# A nanobody against a VapC family toxin

The surface this nanobody covers is made of helices and loops, where exposed hydrophobic side chains lie among charged ones. It belongs to a type II toxin-antitoxin system VapC family toxin from a Planctomycetaceae bacterium. Nothing here is measured: structures and binding effects alike are computational predictions.

Target sequence: MSGSPPVGDPGAHVTPSAPSAPSALPQILVPDACMGVKWFVPETDAADARRLLAPRFSLHVPTSFFTESASVLQRKVAVDGTLSEADGLAAFQLLRTVPVTVHPTTPLLEAASRIGVRYRRPVYDSLYLVLASSLGGRVVTADKRLYHGAHGGPLDFLVLWVTDPL

Starting nanobody sequence: EVQLAESGGGLVEPGGSLRLSCAASGRFIRVFIMGWGRQAPGKQRELVATILSKSNTDYVDSVKGRFTISRDNAKNTVYLQMNSLKPEDTAVYYCNAFTRTEGGQFEDSWGQGTQVTVSS

Numbering is sequential along each chain, with no antibody scheme. Each variant is built on, and compared with, the current lead, initially the starting nanobody.

## The CDR2 contact patch

Q: How does N56T, in CDR2, stack up against the current lead on predicted binding?

A: Roughly level, so N56 stays. Asparagine rests on target P42 and hydrogen-bonds to the backbone of target T82. Threonine keeps P42, adds target L83 and bonds to target D87 instead, apparently an even trade.

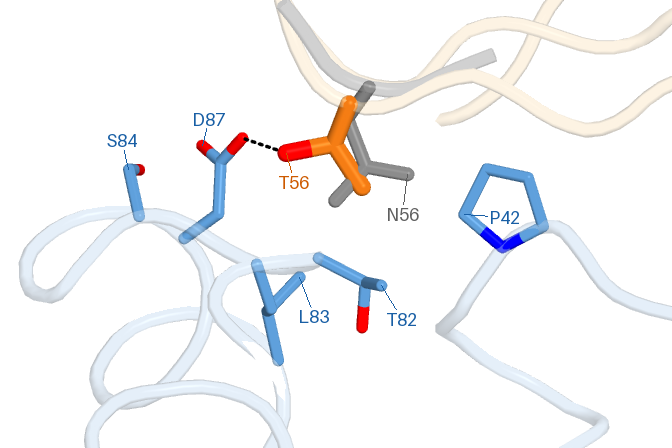
N56T, with the old side chain in gray, the new one in orange, and target P42, T82, L83 and D87 in blue. In every panel, a dashed line is a polar contact in that particular model; the text follows the consensus of the predictions, so the two can differ.

Q: Is T50M, also in CDR2, predicted to help or harm binding?

A: It helps, and this variant becomes the current lead. Threonine only grazes target P42, whereas methionine lies against target P42, E43 and A46. The longer, flexible side chain probably fills space that threonine cannot reach.

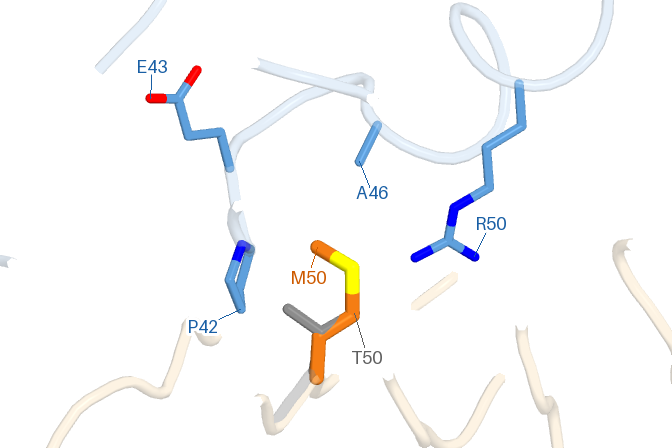
T50M beside target P42, E43, A46 and R50.

Q: Up, down or flat: where does computed binding go after L52M in CDR2?

A: Flat, and L52 stays. Both side chains touch target P42 and D87, so these similarly sized hydrophobic residues seem interchangeable. Binder I33 gains contact with target V41, and binder N56 with target L83 and D87, without net benefit.

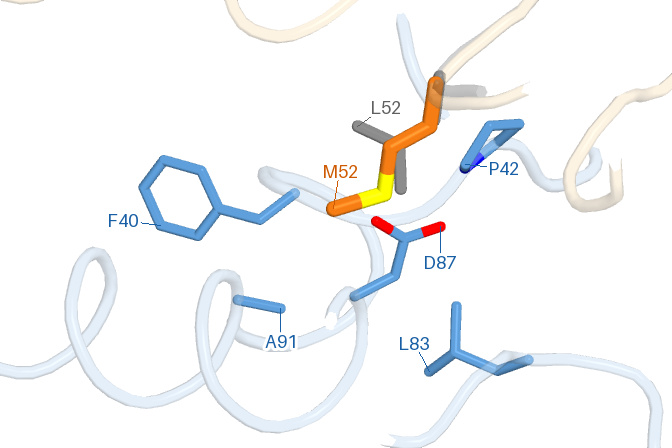
L52M with target F40, P42, L83 and D87.

## Across CDR3 and CDR2

Q: Does F106S, in CDR3, weaken or strengthen the modelled association?

A: It weakens it greatly. Phenylalanine nestles against target F40 and V98, while the serine variant cannot be placed reliably. A small polar group presumably leaves that hydrophobic surface uncovered.

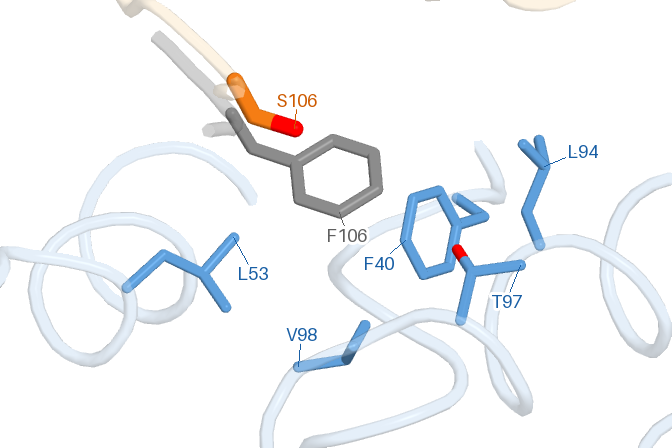
F106S overlaid on the earlier design's pose, with target F40, L53 and V98.

Q: How does K54G, in CDR2, compare with the current lead on predicted binding?

A: Far behind it. Lysine has no consistent target contact, yet the glycine variant yields no dependable complex. The contacts do not explain this, though glycine may make the loop too flexible.

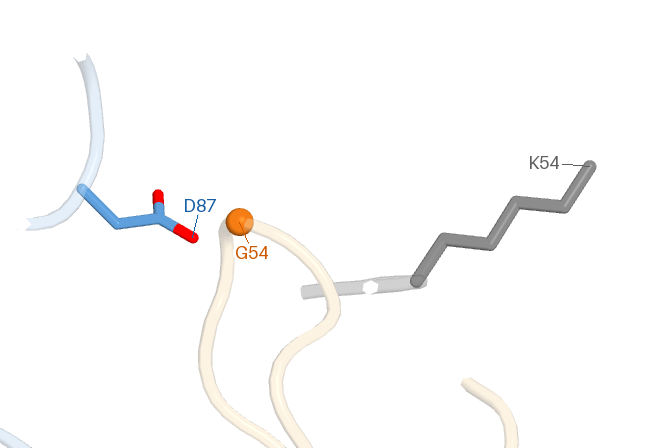
K54G overlaid on the earlier design's pose, with target D87.

Q: Should we expect D108R, in CDR3, to help or harm binding?

A: It harms predicted binding severely. Aspartate lies against target R50 and forms a salt bridge with it; with arginine, the binder's placement becomes uncertain. Reversing the charge probably turns attraction into repulsion.

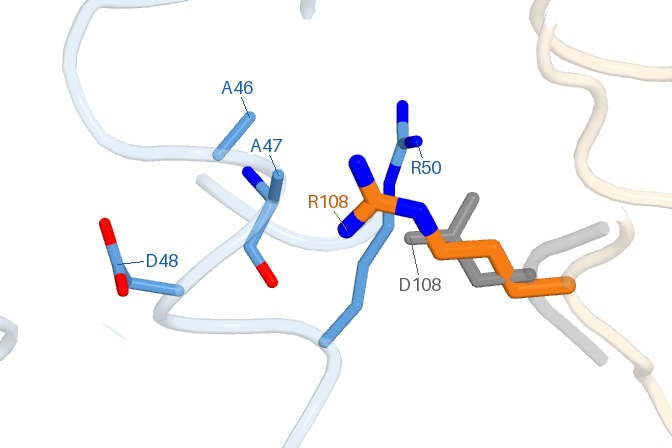
D108R overlaid on the earlier design's pose, with target A46, A47, D48 and R50.

Q: Is computed binding up, down or flat after L52W in CDR2?

A: Down. Leucine fits against target P42 and D87, but tryptophan gives no trustworthy arrangement. Since methionine is tolerated here, the bulky, rigid ring is the likely problem.

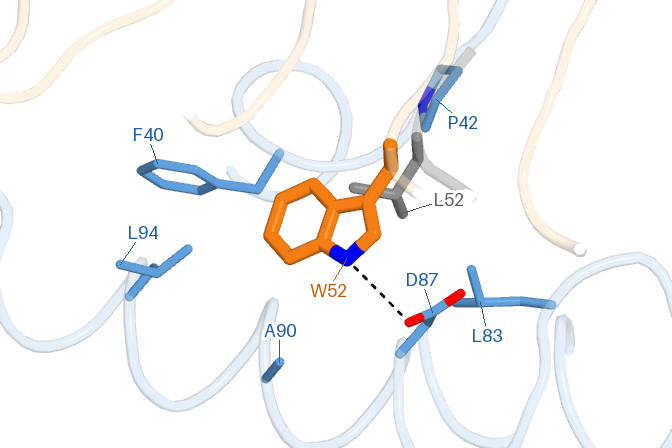
L52W among target F40, P42, D87 and L94.

Q: Does N96D, in CDR3, strengthen or weaken the predicted association?

A: It weakens it. Asparagine's hydrogen bond to target R50 becomes a salt bridge, and binder D58 gains a hydrogen bond to the backbone of target T44, so the contacts alone suggest otherwise. Perhaps stripping water from a second carboxylate costs more than it returns when binder D108 already pairs with that arginine.

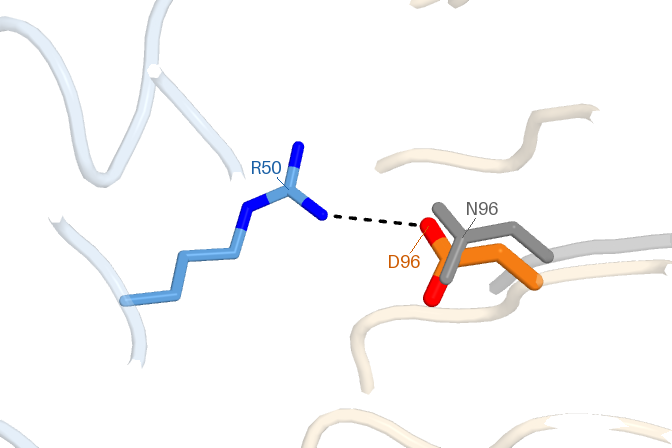
N96D beside target R50.

Q: Where does S53W, in CDR2, stand against the current lead on modelled binding?

A: Far behind. Serine hydrogen-bonds to target D87, and the tryptophan variant has no clear docking position. Losing the hydroxyl and adding bulk could both contribute.

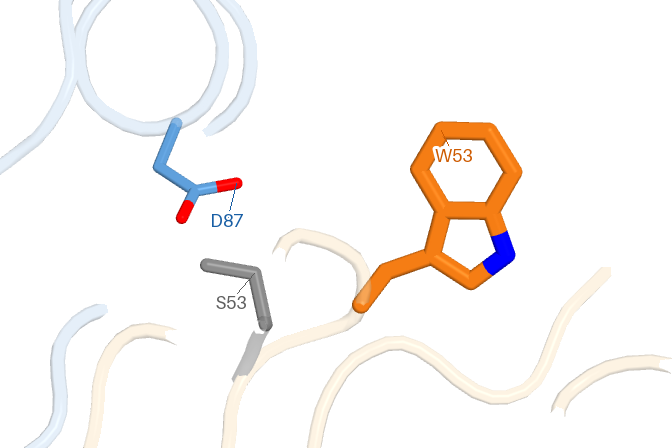
S53W beside target D87.

## Around target F40 and P42

Q: Does N56I, in CDR2, help or harm predicted binding?

A: It harms it badly. Asparagine touches target P42 and bonds to the T82 backbone, whereas the isoleucine complex is too uncertain to read. Isoleucine branches like the tolerated threonine but lacks its hydroxyl, suggesting that hydrogen bonding matters here.

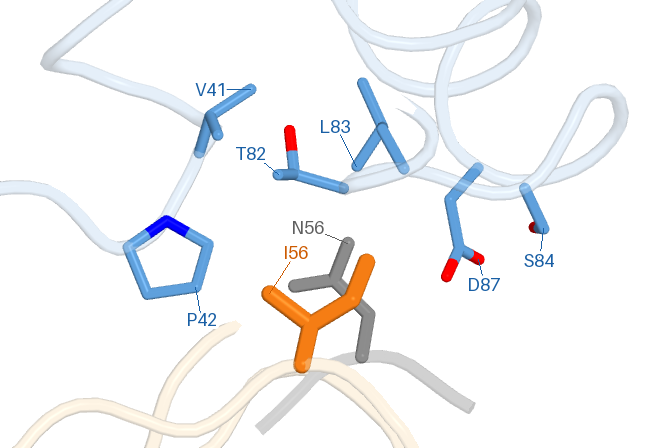
N56I with target P42, T82, L83 and D87.

Q: With N56M at that position, does computed binding rise, fall or hold?

A: It falls. Methionine keeps target P42 and adds L83, and binder I33 also reaches P42, but the hydrogen bond to target T82 disappears. Extra packing apparently cannot replace it.

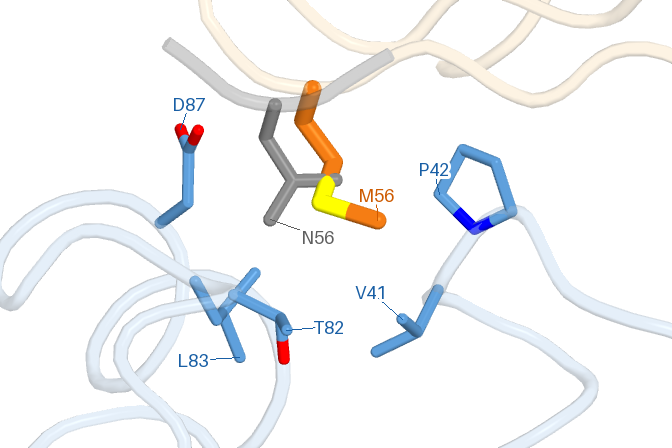
N56M with target V41, P42, T82 and L83.

Q: Does I33S, in CDR1, loosen or tighten the modelled association?

A: It loosens it sharply. Isoleucine leans on target F40; with serine, no convincing complex emerges. Serine is probably too small and polar to cover the aromatic ring.

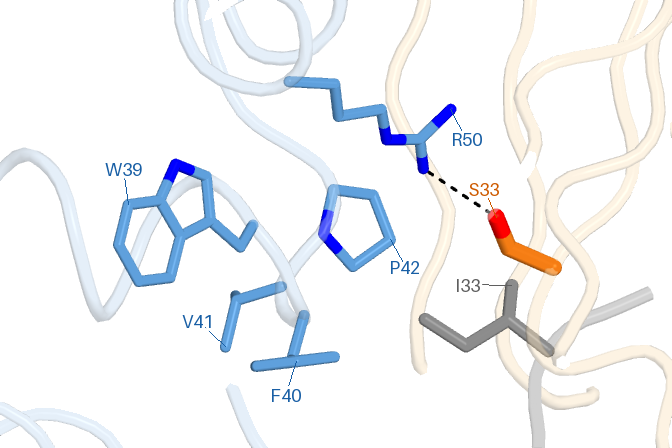
I33S near target W39, F40, V41 and P42.

Q: How does F98H, in CDR3, fare against the current lead on predicted binding?

A: It trails by a wide margin. Phenylalanine spans target F40, R50 and L53, while the histidine variant's position is unresolved. A smaller, more polar ring likely suits this largely hydrophobic spot poorly.

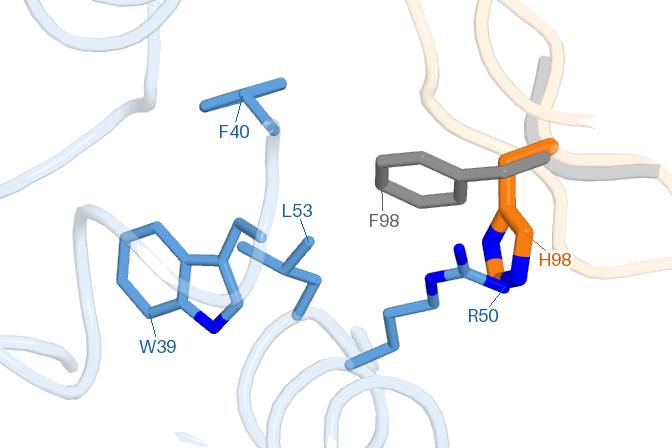
F98H overlaid on the earlier design's pose, with target W39, F40, R50 and L53.

Q: Is I33R, in CDR1, a help or a harm to computed binding?

A: A large harm. Arginine replaces the isoleucine resting on target F40, and the model offers no reliable fit. With serine also doing poorly, this position appears to need hydrophobic character.

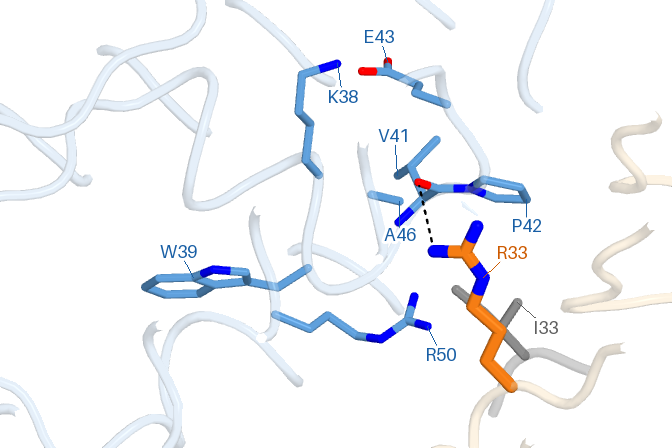
I33R near target W39, V41, P42 and E43.

Q: Up, down or flat: predicted binding after N56D in CDR2?

A: Down, with no well-defined complex. Aspartate matches asparagine's size beside target P42, but cannot donate a hydrogen bond to the T82 backbone and may repel target D87. Together, the substitutions here suggest a preference for a neutral hydrogen-bond donor.

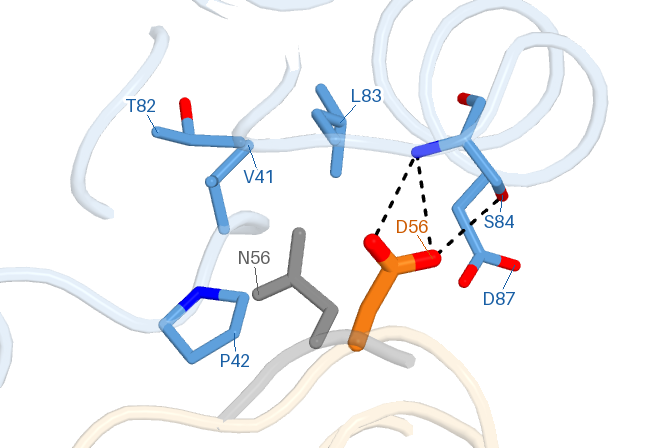
N56D with target P42, T82, S84 and D87.

## CDR1 and the end of CDR2

Q: Does F32I, in CDR1, weaken or strengthen the predicted association?

A: It strengthens it greatly, and joins T50M in the current lead. Phenylalanine touches target L94; isoleucine keeps that contact and adds target F40, while binder R100 in CDR3 now meets target T97. The compact, branched side chain may let both loops settle closer.

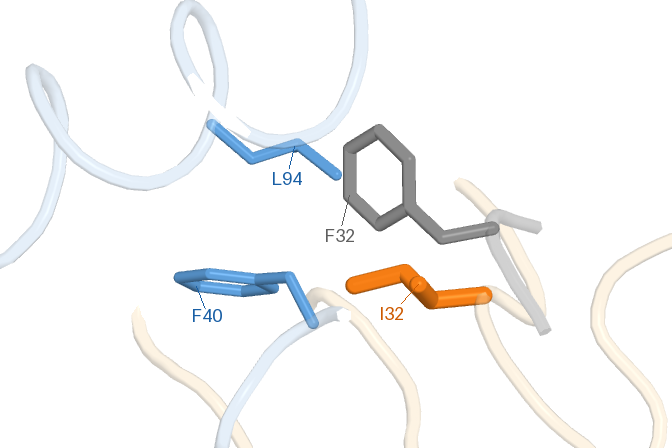
F32I beside target F40 and L94.

Q: How does D58K, in CDR2, measure up to the current lead on computed binding?

A: Ahead of it, so the substitution is kept. Both side chains lie against target P42 and E43, so the contacts alone do not explain the gain. Replacing a negative charge with a positive one beside E43 plausibly relieves repulsion, although no salt bridge appears.

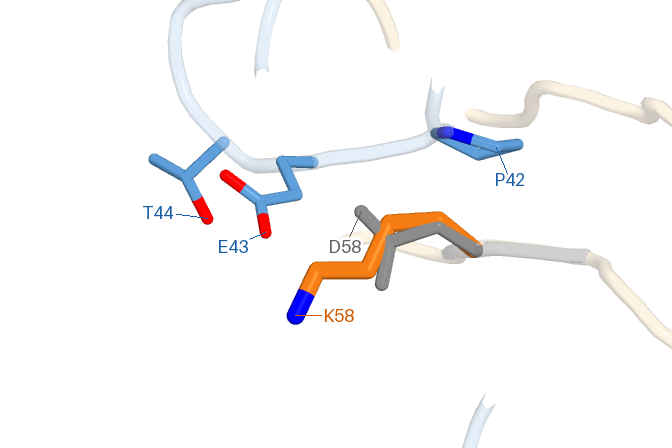
D58K beside target P42, E43 and T44.

## The whole interface

The best design carries F32I/T50M/D58K. Its interface is confidently modelled, and its predicted binding is far better than the starting nanobody's.

Final sequence: EVQLAESGGGLVEPGGSLRLSCAASGRFIRVIIMGWGRQAPGKQRELVAMILSKSNTKYVDSVKGRFTISRDNAKNTVYLQMNSLKPEDTAVYYCNAFTRTEGGQFEDSWGQGTQVTVSS

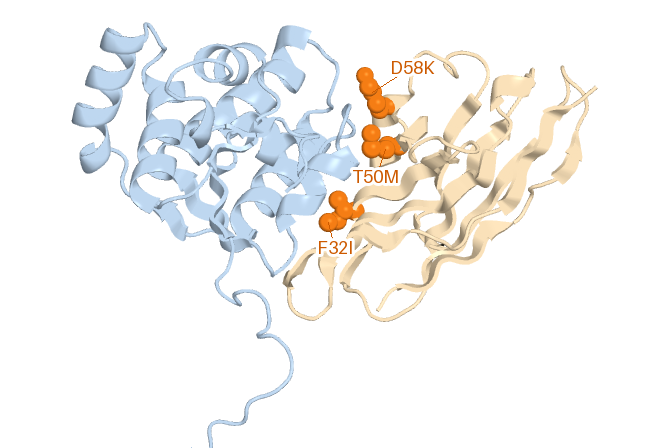
The final complex, with the target in pale blue, the binder in pale orange and the side chains of F32I/T50M/D58K as orange spheres.

What does this target want from a binder? The predictions favor hydrophobic cover around target F40, from isoleucines at binder positions 32 and 33 and phenylalanines at 98 and 106. Near target P42 and E43, they favor methionine's reach at binder position 50, leucine or methionine at 52, and lysine over aspartate at 58.

Among polar contacts, they favor binder S53 facing target D87, a neutral donor such as asparagine or threonine at binder position 56, and the binder's neutral N96 and acidic D108 together at target R50.

They disfavor polar replacements at binder positions 33, 98 and 106, tryptophan at 52 or 53, glycine at 54, hydrophobic or acidic side chains at 56, aspartate at 96 and charge reversal at 108.